# Designing a minibinder for an exposed strand of a YbjN domain-containing protein

An exposed β-strand edge offers backbone hydrogen bonds, but a partner must line up with them while fitting its side chains to the greasy and charged groups on either side. That was the problem at this site on a YbjN domain-containing protein from Xanthomonadaceae. All structures and binding effects described here were predicted, and none was measured.

Target sequence: MSLAMLLTALLLPPPPAPPEPPAPGDVVPALLAEAGIGYEVDGDGDYRVVFSWAQESRTQMVFVSGHTEDVAGRRIREVFSPAAQLEEALDADTANALLRDSQTRKLGAWELAGDVLYYVIKLPEPLDAPLLELALSIAAETADDREIVFSGELDAL

Starting minibinder, 86 residues: QYFGKDGKLYFKFDPKTGRVISESEEDAEEFFEELDKYLEKNVPDLPKGMTLKEFKKYLKNPKNQKEREKLFLEFMKVYEEKLKKQ

Structure prediction before any mutation:
Amino acid sequence: MSLAMLLTALLLPPPPAPPEPPAPGDVVPALLAEAGIGYEVDGDGDYRVVFSWAQESRTQMVFVSGHTEDVAGRRIREVFSPAAQLEEALDADTANALLRDSQTRKLGAWELAGDVLYYVIKLPEPLDAPLLELALSIAAETADDREIVFSGELDAL
Amino acid sequence: QYFGKDGKLYFKFDPKTGRVISESEEDAEEFFEELDKYLEKNVPDLPKGMTLKEFKKYLKNPKNQKEREKLFLEFMKVYEEKLKKQ
Repeated sequence: MSLAMLLTALLLPPPPAPPEPPAPGDVVPALLAEAGIGYEVDGDGDYRVVFSWAQESRTQMVFVSGHTEDVAGRRIREVFSPAAQLEEALDADTANALLRDSQTRKLGAWELAGDVLYYVIKLPEPLDAPLLELALSIAAETADDREIVFSGELDAL
Repeated sequence: QYFGKDGKLYFKFDPKTGRVISESEEDAEEFFEELDKYLEKNVPDLPKGMTLKEFKKYLKNPKNQKEREKLFLEFMKVYEEKLKKQ
């Protein structure tokens, strides 16, 4: 290896860290199994579940985070579902409508992460299977019902 | 309401709402293909000229929820029998 190739390698940004899989023995797989819900671990290390309705022709993805965040000594587990891929920033009327809709909800709120609009529910652990299934259902149904937040336009994800 | 292809696949179906929870889009699509086949066999005496697509639209109407639930329950029995033979 030449000195020039060595210096070039030293100047390159490090590769991004690979996504971490869920911790061994994480509680989510057992809770999903108890609820009778199948899942796949995705490339980001999150548990992906698919919702659909037999009389409809589309699916809705919903995720349980593979890792928790600590808030004041309690683990917080996220359940989230993508609602829209945005081509441009939300206008003020739409953003305000999402804020007003979020204020009416008992669990979760709309969040924008990069160019994707999500419905996100944040749960302190411990969880049980009924609560986890409820959160999955709320997130999937709310994200799928995009008409609440868009004045007659639908974005598929 | 669990369906296992090899003891690992979990499939949850609520005939009242039509809701399906699955591991993948592929599994949901497979389930819907079998449902479509079932409906085609059981749509012979609908109002004249009705297609499968029109029948599914008919079943989406909340006024027809009891008929929809009955069909989905009957389909579940057929689908479960099919999975046991695999």

In the starting model, G18, V20 and S22 of the binder's third strand paired with the backbone of target A54, S52 and V50. Binder R19 lay against target F51 and W53 and formed a salt bridge with target E133, while the binder's helices surrounded the target's A54–E56 loop. Each variant was compared with the reference, meaning the best design so far. All substitutions were in the binder.

## 1. Y2→N + G18→F + S24→A

This combination was computed to be strongly unfavorable. In the reference, Y2 hydrogen-bonded to the backbone of target G36, G18 paired with target A54, and loop residue S24 only grazed the target. The variant could not be placed reliably. A phenyl ring replacing glycine may have crowded the paired strands, though its effect was not isolated.

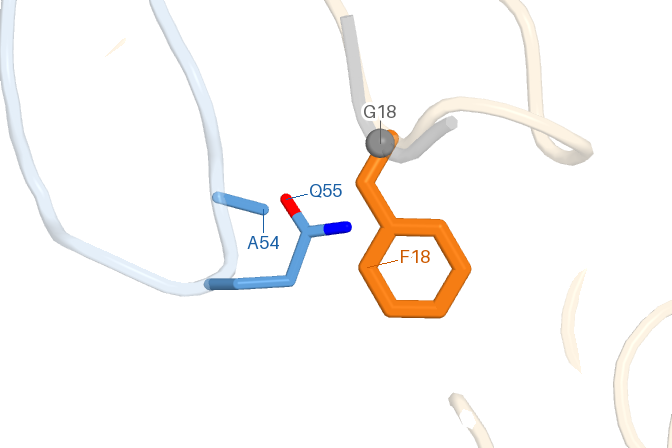
G18→F near target A54 and Q55, with the old side chain in gray, the new one in orange and target residues in blue. Each close-up shows one of several predicted models, with close polar atoms joined by dashes; some don't hold up in repeat predictions, and the text doesn't count them.

## 2. V20→Y + S22→K + F32→V

These substitutions were also computed to be highly unfavorable, leaving no dependable binding geometry. V20 and S22 had paired with the target strand, and F32 in the first helix had covered target S52, W53 and A54. Backbone pairing still needs room for side chains, so the added bulk may have interfered, as might the loss of the ring's packing.

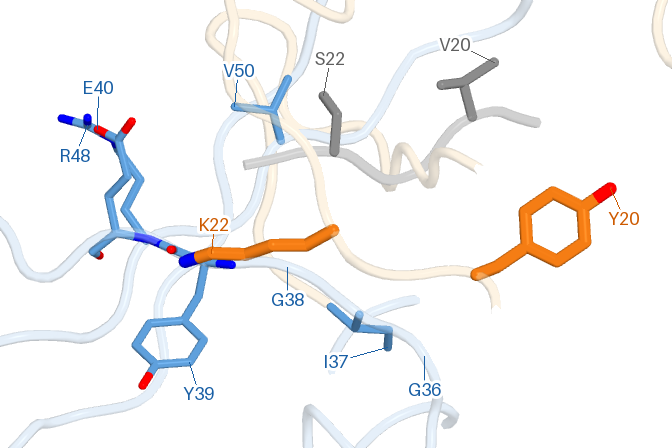
V20→Y + S22→K overlaid on the earlier pose, near target G36–E40, R48 and V50.

## 3. I21→L + E25→Y

The pair was computed to be unfavorable by a wide margin. Binder I21 had rested on target I37 and F51, while E25 had hydrogen-bonded to target T59. No trustworthy arrangement emerged afterward. Leucine favors strands less than β-branched isoleucine does, and tyrosine replaces a carboxylate with a large ring, so either could have been responsible.

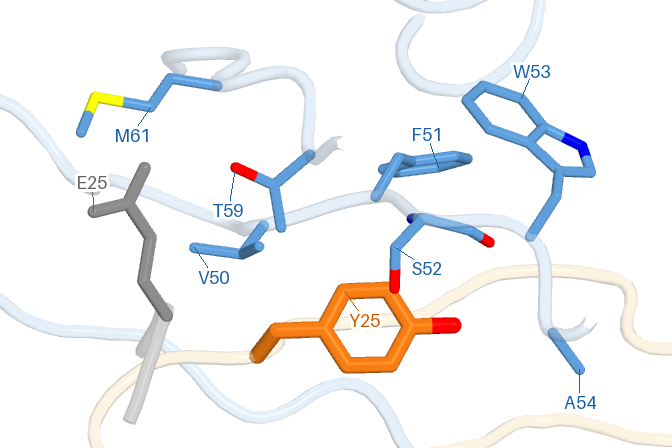
E25→Y overlaid on the earlier pose, beside target V50–A54, T59 and M61.

## 4. F32→Q

On its own, F32→Q was computed to be favorable, and the variant became the reference. Aromatic packing against target S52, W53 and A54 gave way to a hydrogen bond with the A54 backbone. An amide probably suited this exposed backbone better than a ring with no polar group to offer.

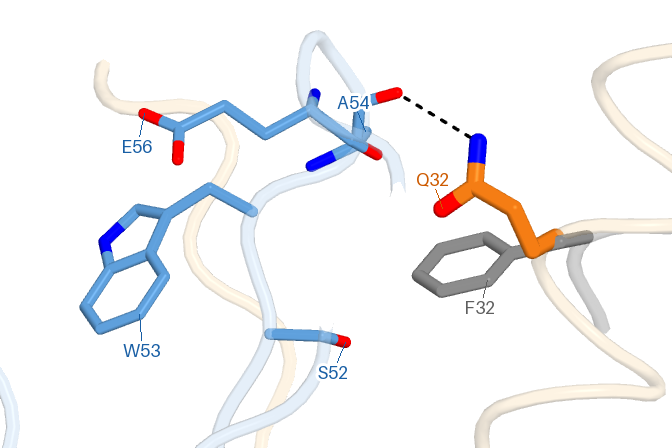
F32→Q beside target S52, W53, A54 and E56.

## 5. L9→V + F72→S

Shrinking these two side chains was computed to be very unfavorable. Position 9, in the second strand, lost its contact with target G36, and position 72, in the fourth helix, now scarcely reached target A54. Binder E25 and K60 lost packing too, although Q32 gained a hydrogen bond. The larger hydrophobic residues may have braced both sides of the interface.

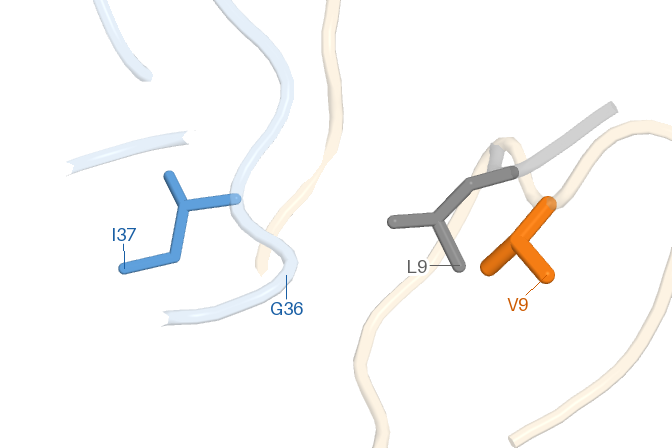
L9→V near target G36 and I37.

## 6. F72→Y

F72→Y was computed to be roughly neutral and was not kept. Tyrosine preserved the packing on target A54 and added hydrogen bonds to the backbone and side chain of target Q55. Those bonds may only have repaid the cost of stripping water from the polar groups.

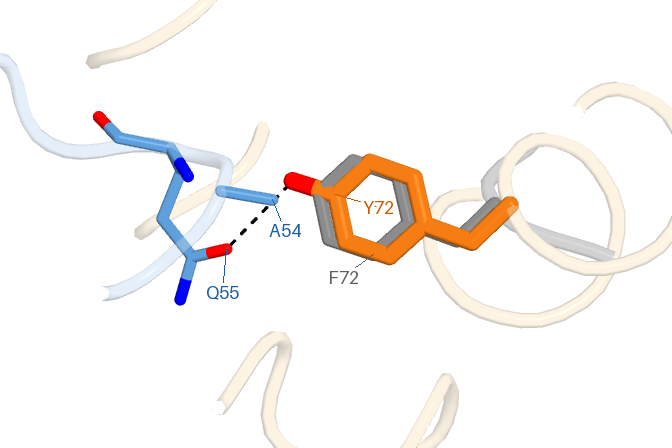
F72→Y beside target A54 and Q55.

## 7. E25→S + F72→K

Together, these were computed to be sharply unfavorable. Binder E25 had leaned on target V50 and F72 on target A54, whereas the variant had no well-defined placement. Serine may have been too short, and charged lysine a poor replacement for a ring against alanine's methyl group.

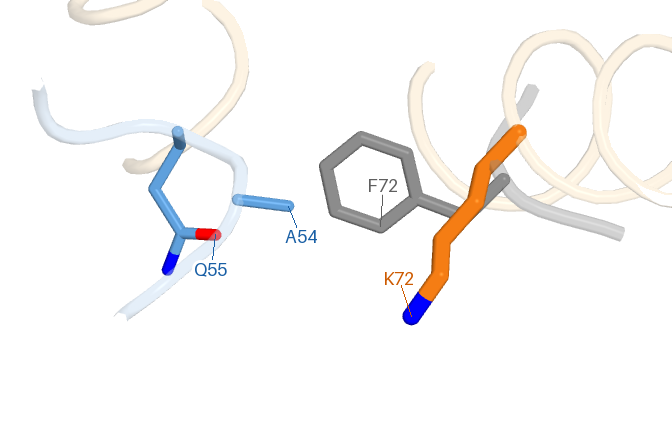
F72→K overlaid on the earlier pose, near target A54 and Q55.

## 8. G18→D + K60→A

This variant was computed to be strongly unfavorable. G18 had paired with target A54, and K60 in the third helix had lain along target Q55 and E56. Afterward the binding mode was uncertain. Adding an acid and removing a base near target E56 may have hurt, and both variants that replaced G18 were consistent with a shortage of room there.

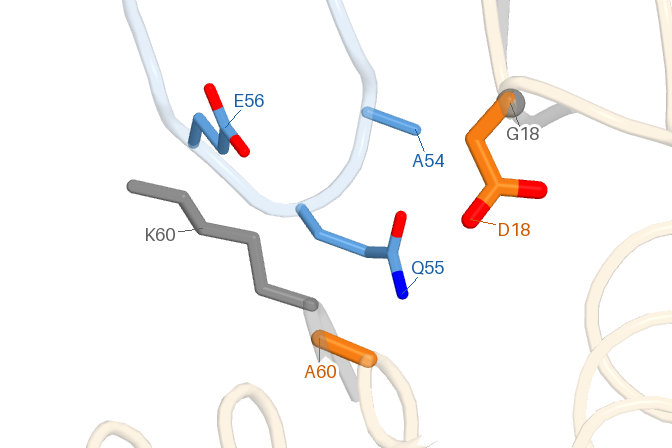
G18→D + K60→A near target A54, Q55 and E56.

## 9. Y2→I + E23→A

The two substitutions were computed to be favorable and were carried forward. In the first strand, I2 still touched target G36 but lacked tyrosine's hydrogen bond to the target backbone. Loop residue A23 stayed against target G38 and Y39 without holding a negative charge beside target E40. Relief of that repulsion was a plausible explanation, though neither change was tested alone.

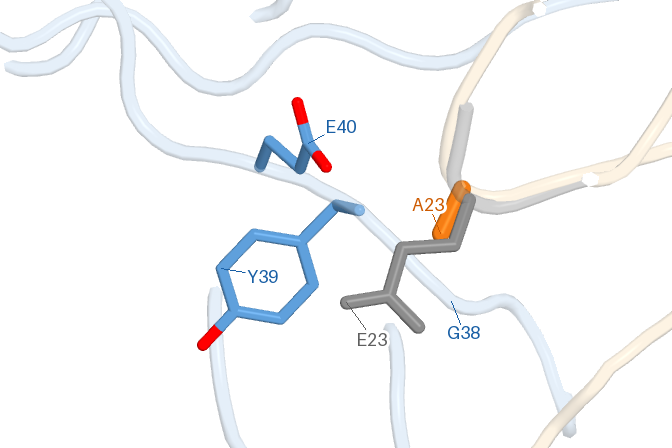
E23→A beside target G38, Y39 and E40.

## 10. F72→Y

On the updated reference, F72→Y was again computed to be neutral and was left out. The hydrogen bonds to target Q55 reappeared, and binder F31 gained contact with target A54. Extra contacts did not translate into better predicted binding.

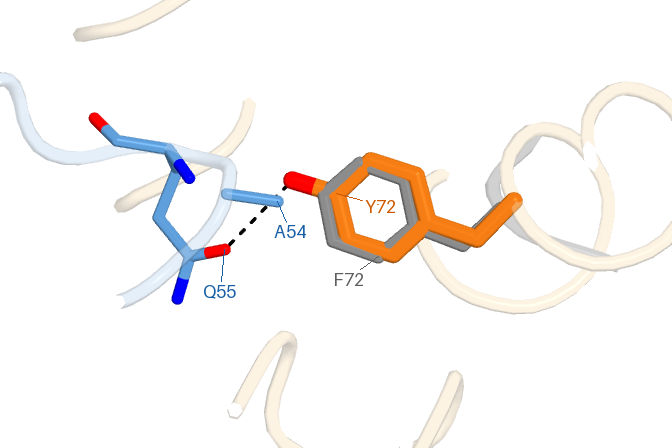
F72→Y with target A54 and Q55.

## 11. S24→R + K56→Y

This pair was computed to be unfavorable. Both positions had been at the fringe of the interface, and now R24 lay against target E40 and Y56 against target Q55. However, the arginine formed no salt bridge, and binder R68 lost its contact with target Q55. The tyrosine may have displaced a more useful neighbor.

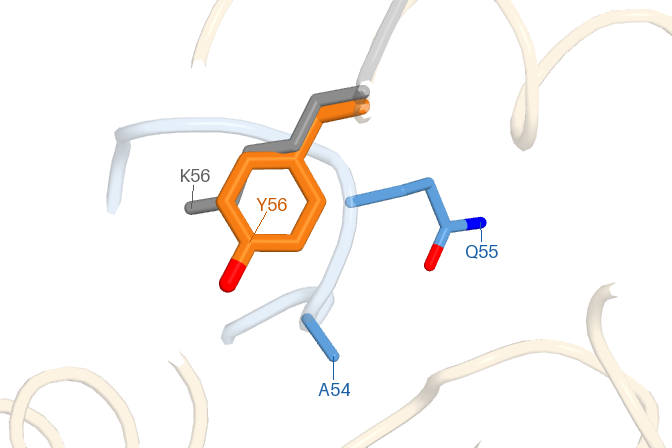
K56→Y near target A54 and Q55.

## 12. I2→Y + S22→Y

The double tyrosine variant was computed to be about neutral, so the reference stood. Y22 kept its backbone pairing, added packing on target V50 and S52, and hydrogen-bonded to the latter, while position 2 lost steady contact. Gain and loss may have cancelled. Position 22 evidently could hold a large residue, so bulk there was unlikely to explain variant 2 by itself.

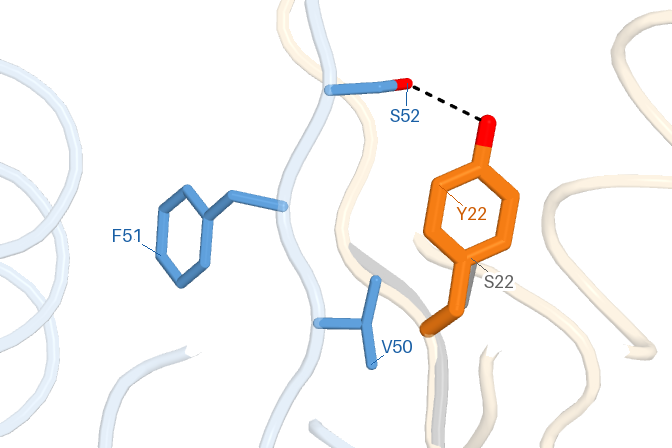
S22→Y beside target V50, F51 and S52.

## 13. P47→Q + F72→Y

This combination was computed to be favorable, and both substitutions were retained. Y72 bonded to target Q55 as before, and binder K56 settled against that same residue. Position 47, in the second helix, had no lasting target contact before or after. Since F72→Y alone had been neutral, replacing the proline probably contributed indirectly, perhaps by relaxing the helix.

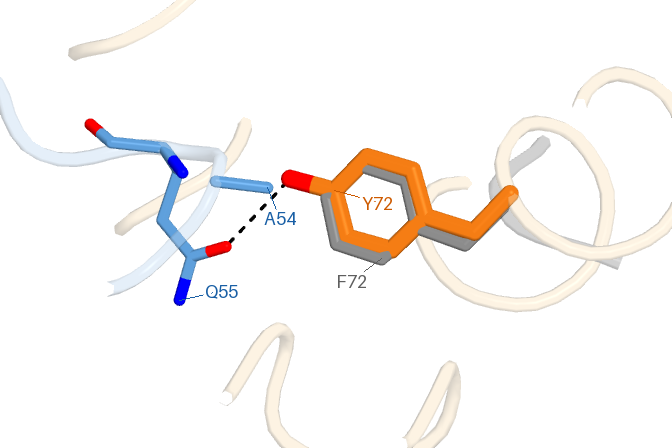
F72→Y next to target A54 and Q55.

## 14. S22→A + Q65→E

These changes were computed to be essentially neutral and were not adopted. A22 maintained the backbone pairing with target V50, suggesting that serine's hydroxyl was dispensable, and position 65 in the fourth helix stayed off the interface. Target A54 gained packing from binder Q32 and lost it from F13.

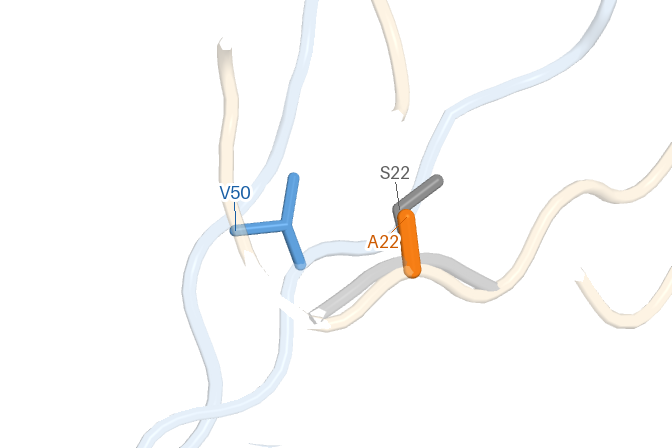
S22→A beside target V50.

## 15. Q1→M + F11→V + N61→D

The triple substitution was computed to be favorable and became the reference. These positions, in the first two strands and a loop, made no persistent target contact in either design. Binder Q32 gained packing on target A54, but it had also done so in neutral variant 14, so the contacts did not explain the result.

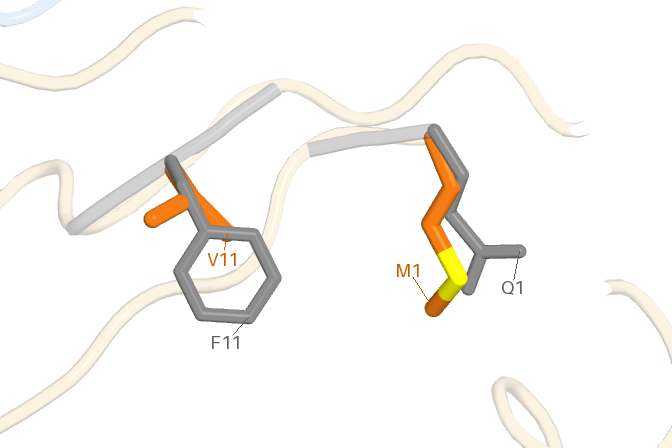
Q1→M + F11→V, with no target residue near enough to show.

## 16. I2→E + V20→A

This pair was computed to be heavily unfavorable. I2 had covered target G36 and V20 had paired with target S52, but the variant found no reliable fit. Both substitutions removed β-branched hydrophobic residues from strands, which may have weakened the sheet that presented the binding edge.

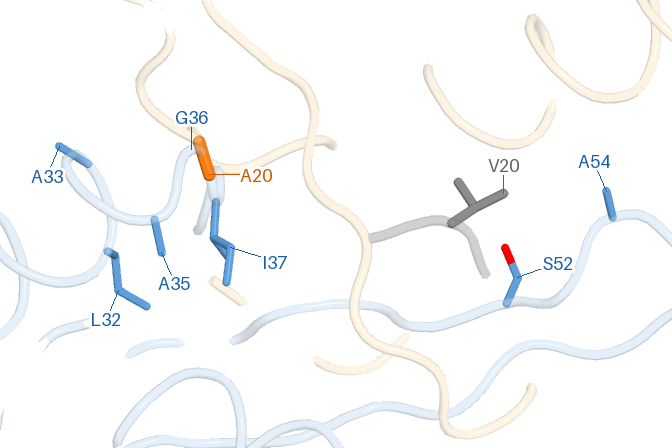
V20→A overlaid on the earlier pose, with target residues including A35, G36, I37, S52 and A54.

## 17. R19→E + A23→E + D45→K

These charge changes were computed to be strongly unfavorable. E19 lost arginine's packing on target F51 and W53, its salt bridge to E133 and its hydrogen bond to S137. Binder E23 came away from target G38 and Y39, while position 45 in the second helix remained out of contact. Repulsion from target E133 and E40 was a likely contributor.

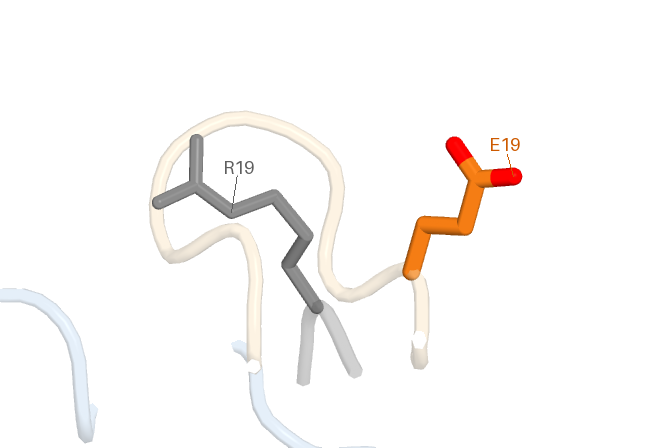
R19→E with the old binder overlaid on the new pose and no target residue near enough to show.

## The best design and what the target wants

Variant 15 was the best overall and was computed to be far more favorable than the start. It carried Q1→M + Y2→I + F11→V + E23→A + F32→Q + P47→Q + N61→D + F72→Y.

Final sequence: MIFGKDGKLYVKFDPKTGRVISASEEDAEEFQEELDKYLEKNVPDLQKGMTLKEFKKYLKDPKNQKEREKLYLEFMKVYEEKLKKQ

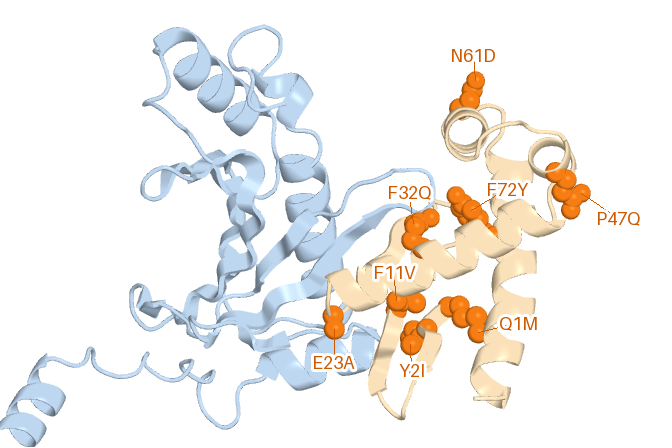
The final complex, with the target in pale blue, the binder in pale orange and side chains that differ from the start as orange spheres.

The predictions favored a binder strand paired with target V50–A54 through positions 18, 20 and 22. The best design kept glycine at 18, β-branched residues at 20 and 21, and arginine at 19 to span the target's aromatic patch and reach E133. Position 22 tolerated both alanine and tyrosine.

Around that strand, the models favored glutamine at 32 for the backbone of target A54 and an aromatic ring at 72 against the same residue. Hydrophobic residues at 2 and 9, alanine at 23, glutamate at 25 and lysine at 60 completed the preferred surface, although the evidence for these came from combined substitutions. With the same caveat, the predictions argued against acids facing target E40 or E133, replacing binder G18 or V20, and small or charged residues at 72.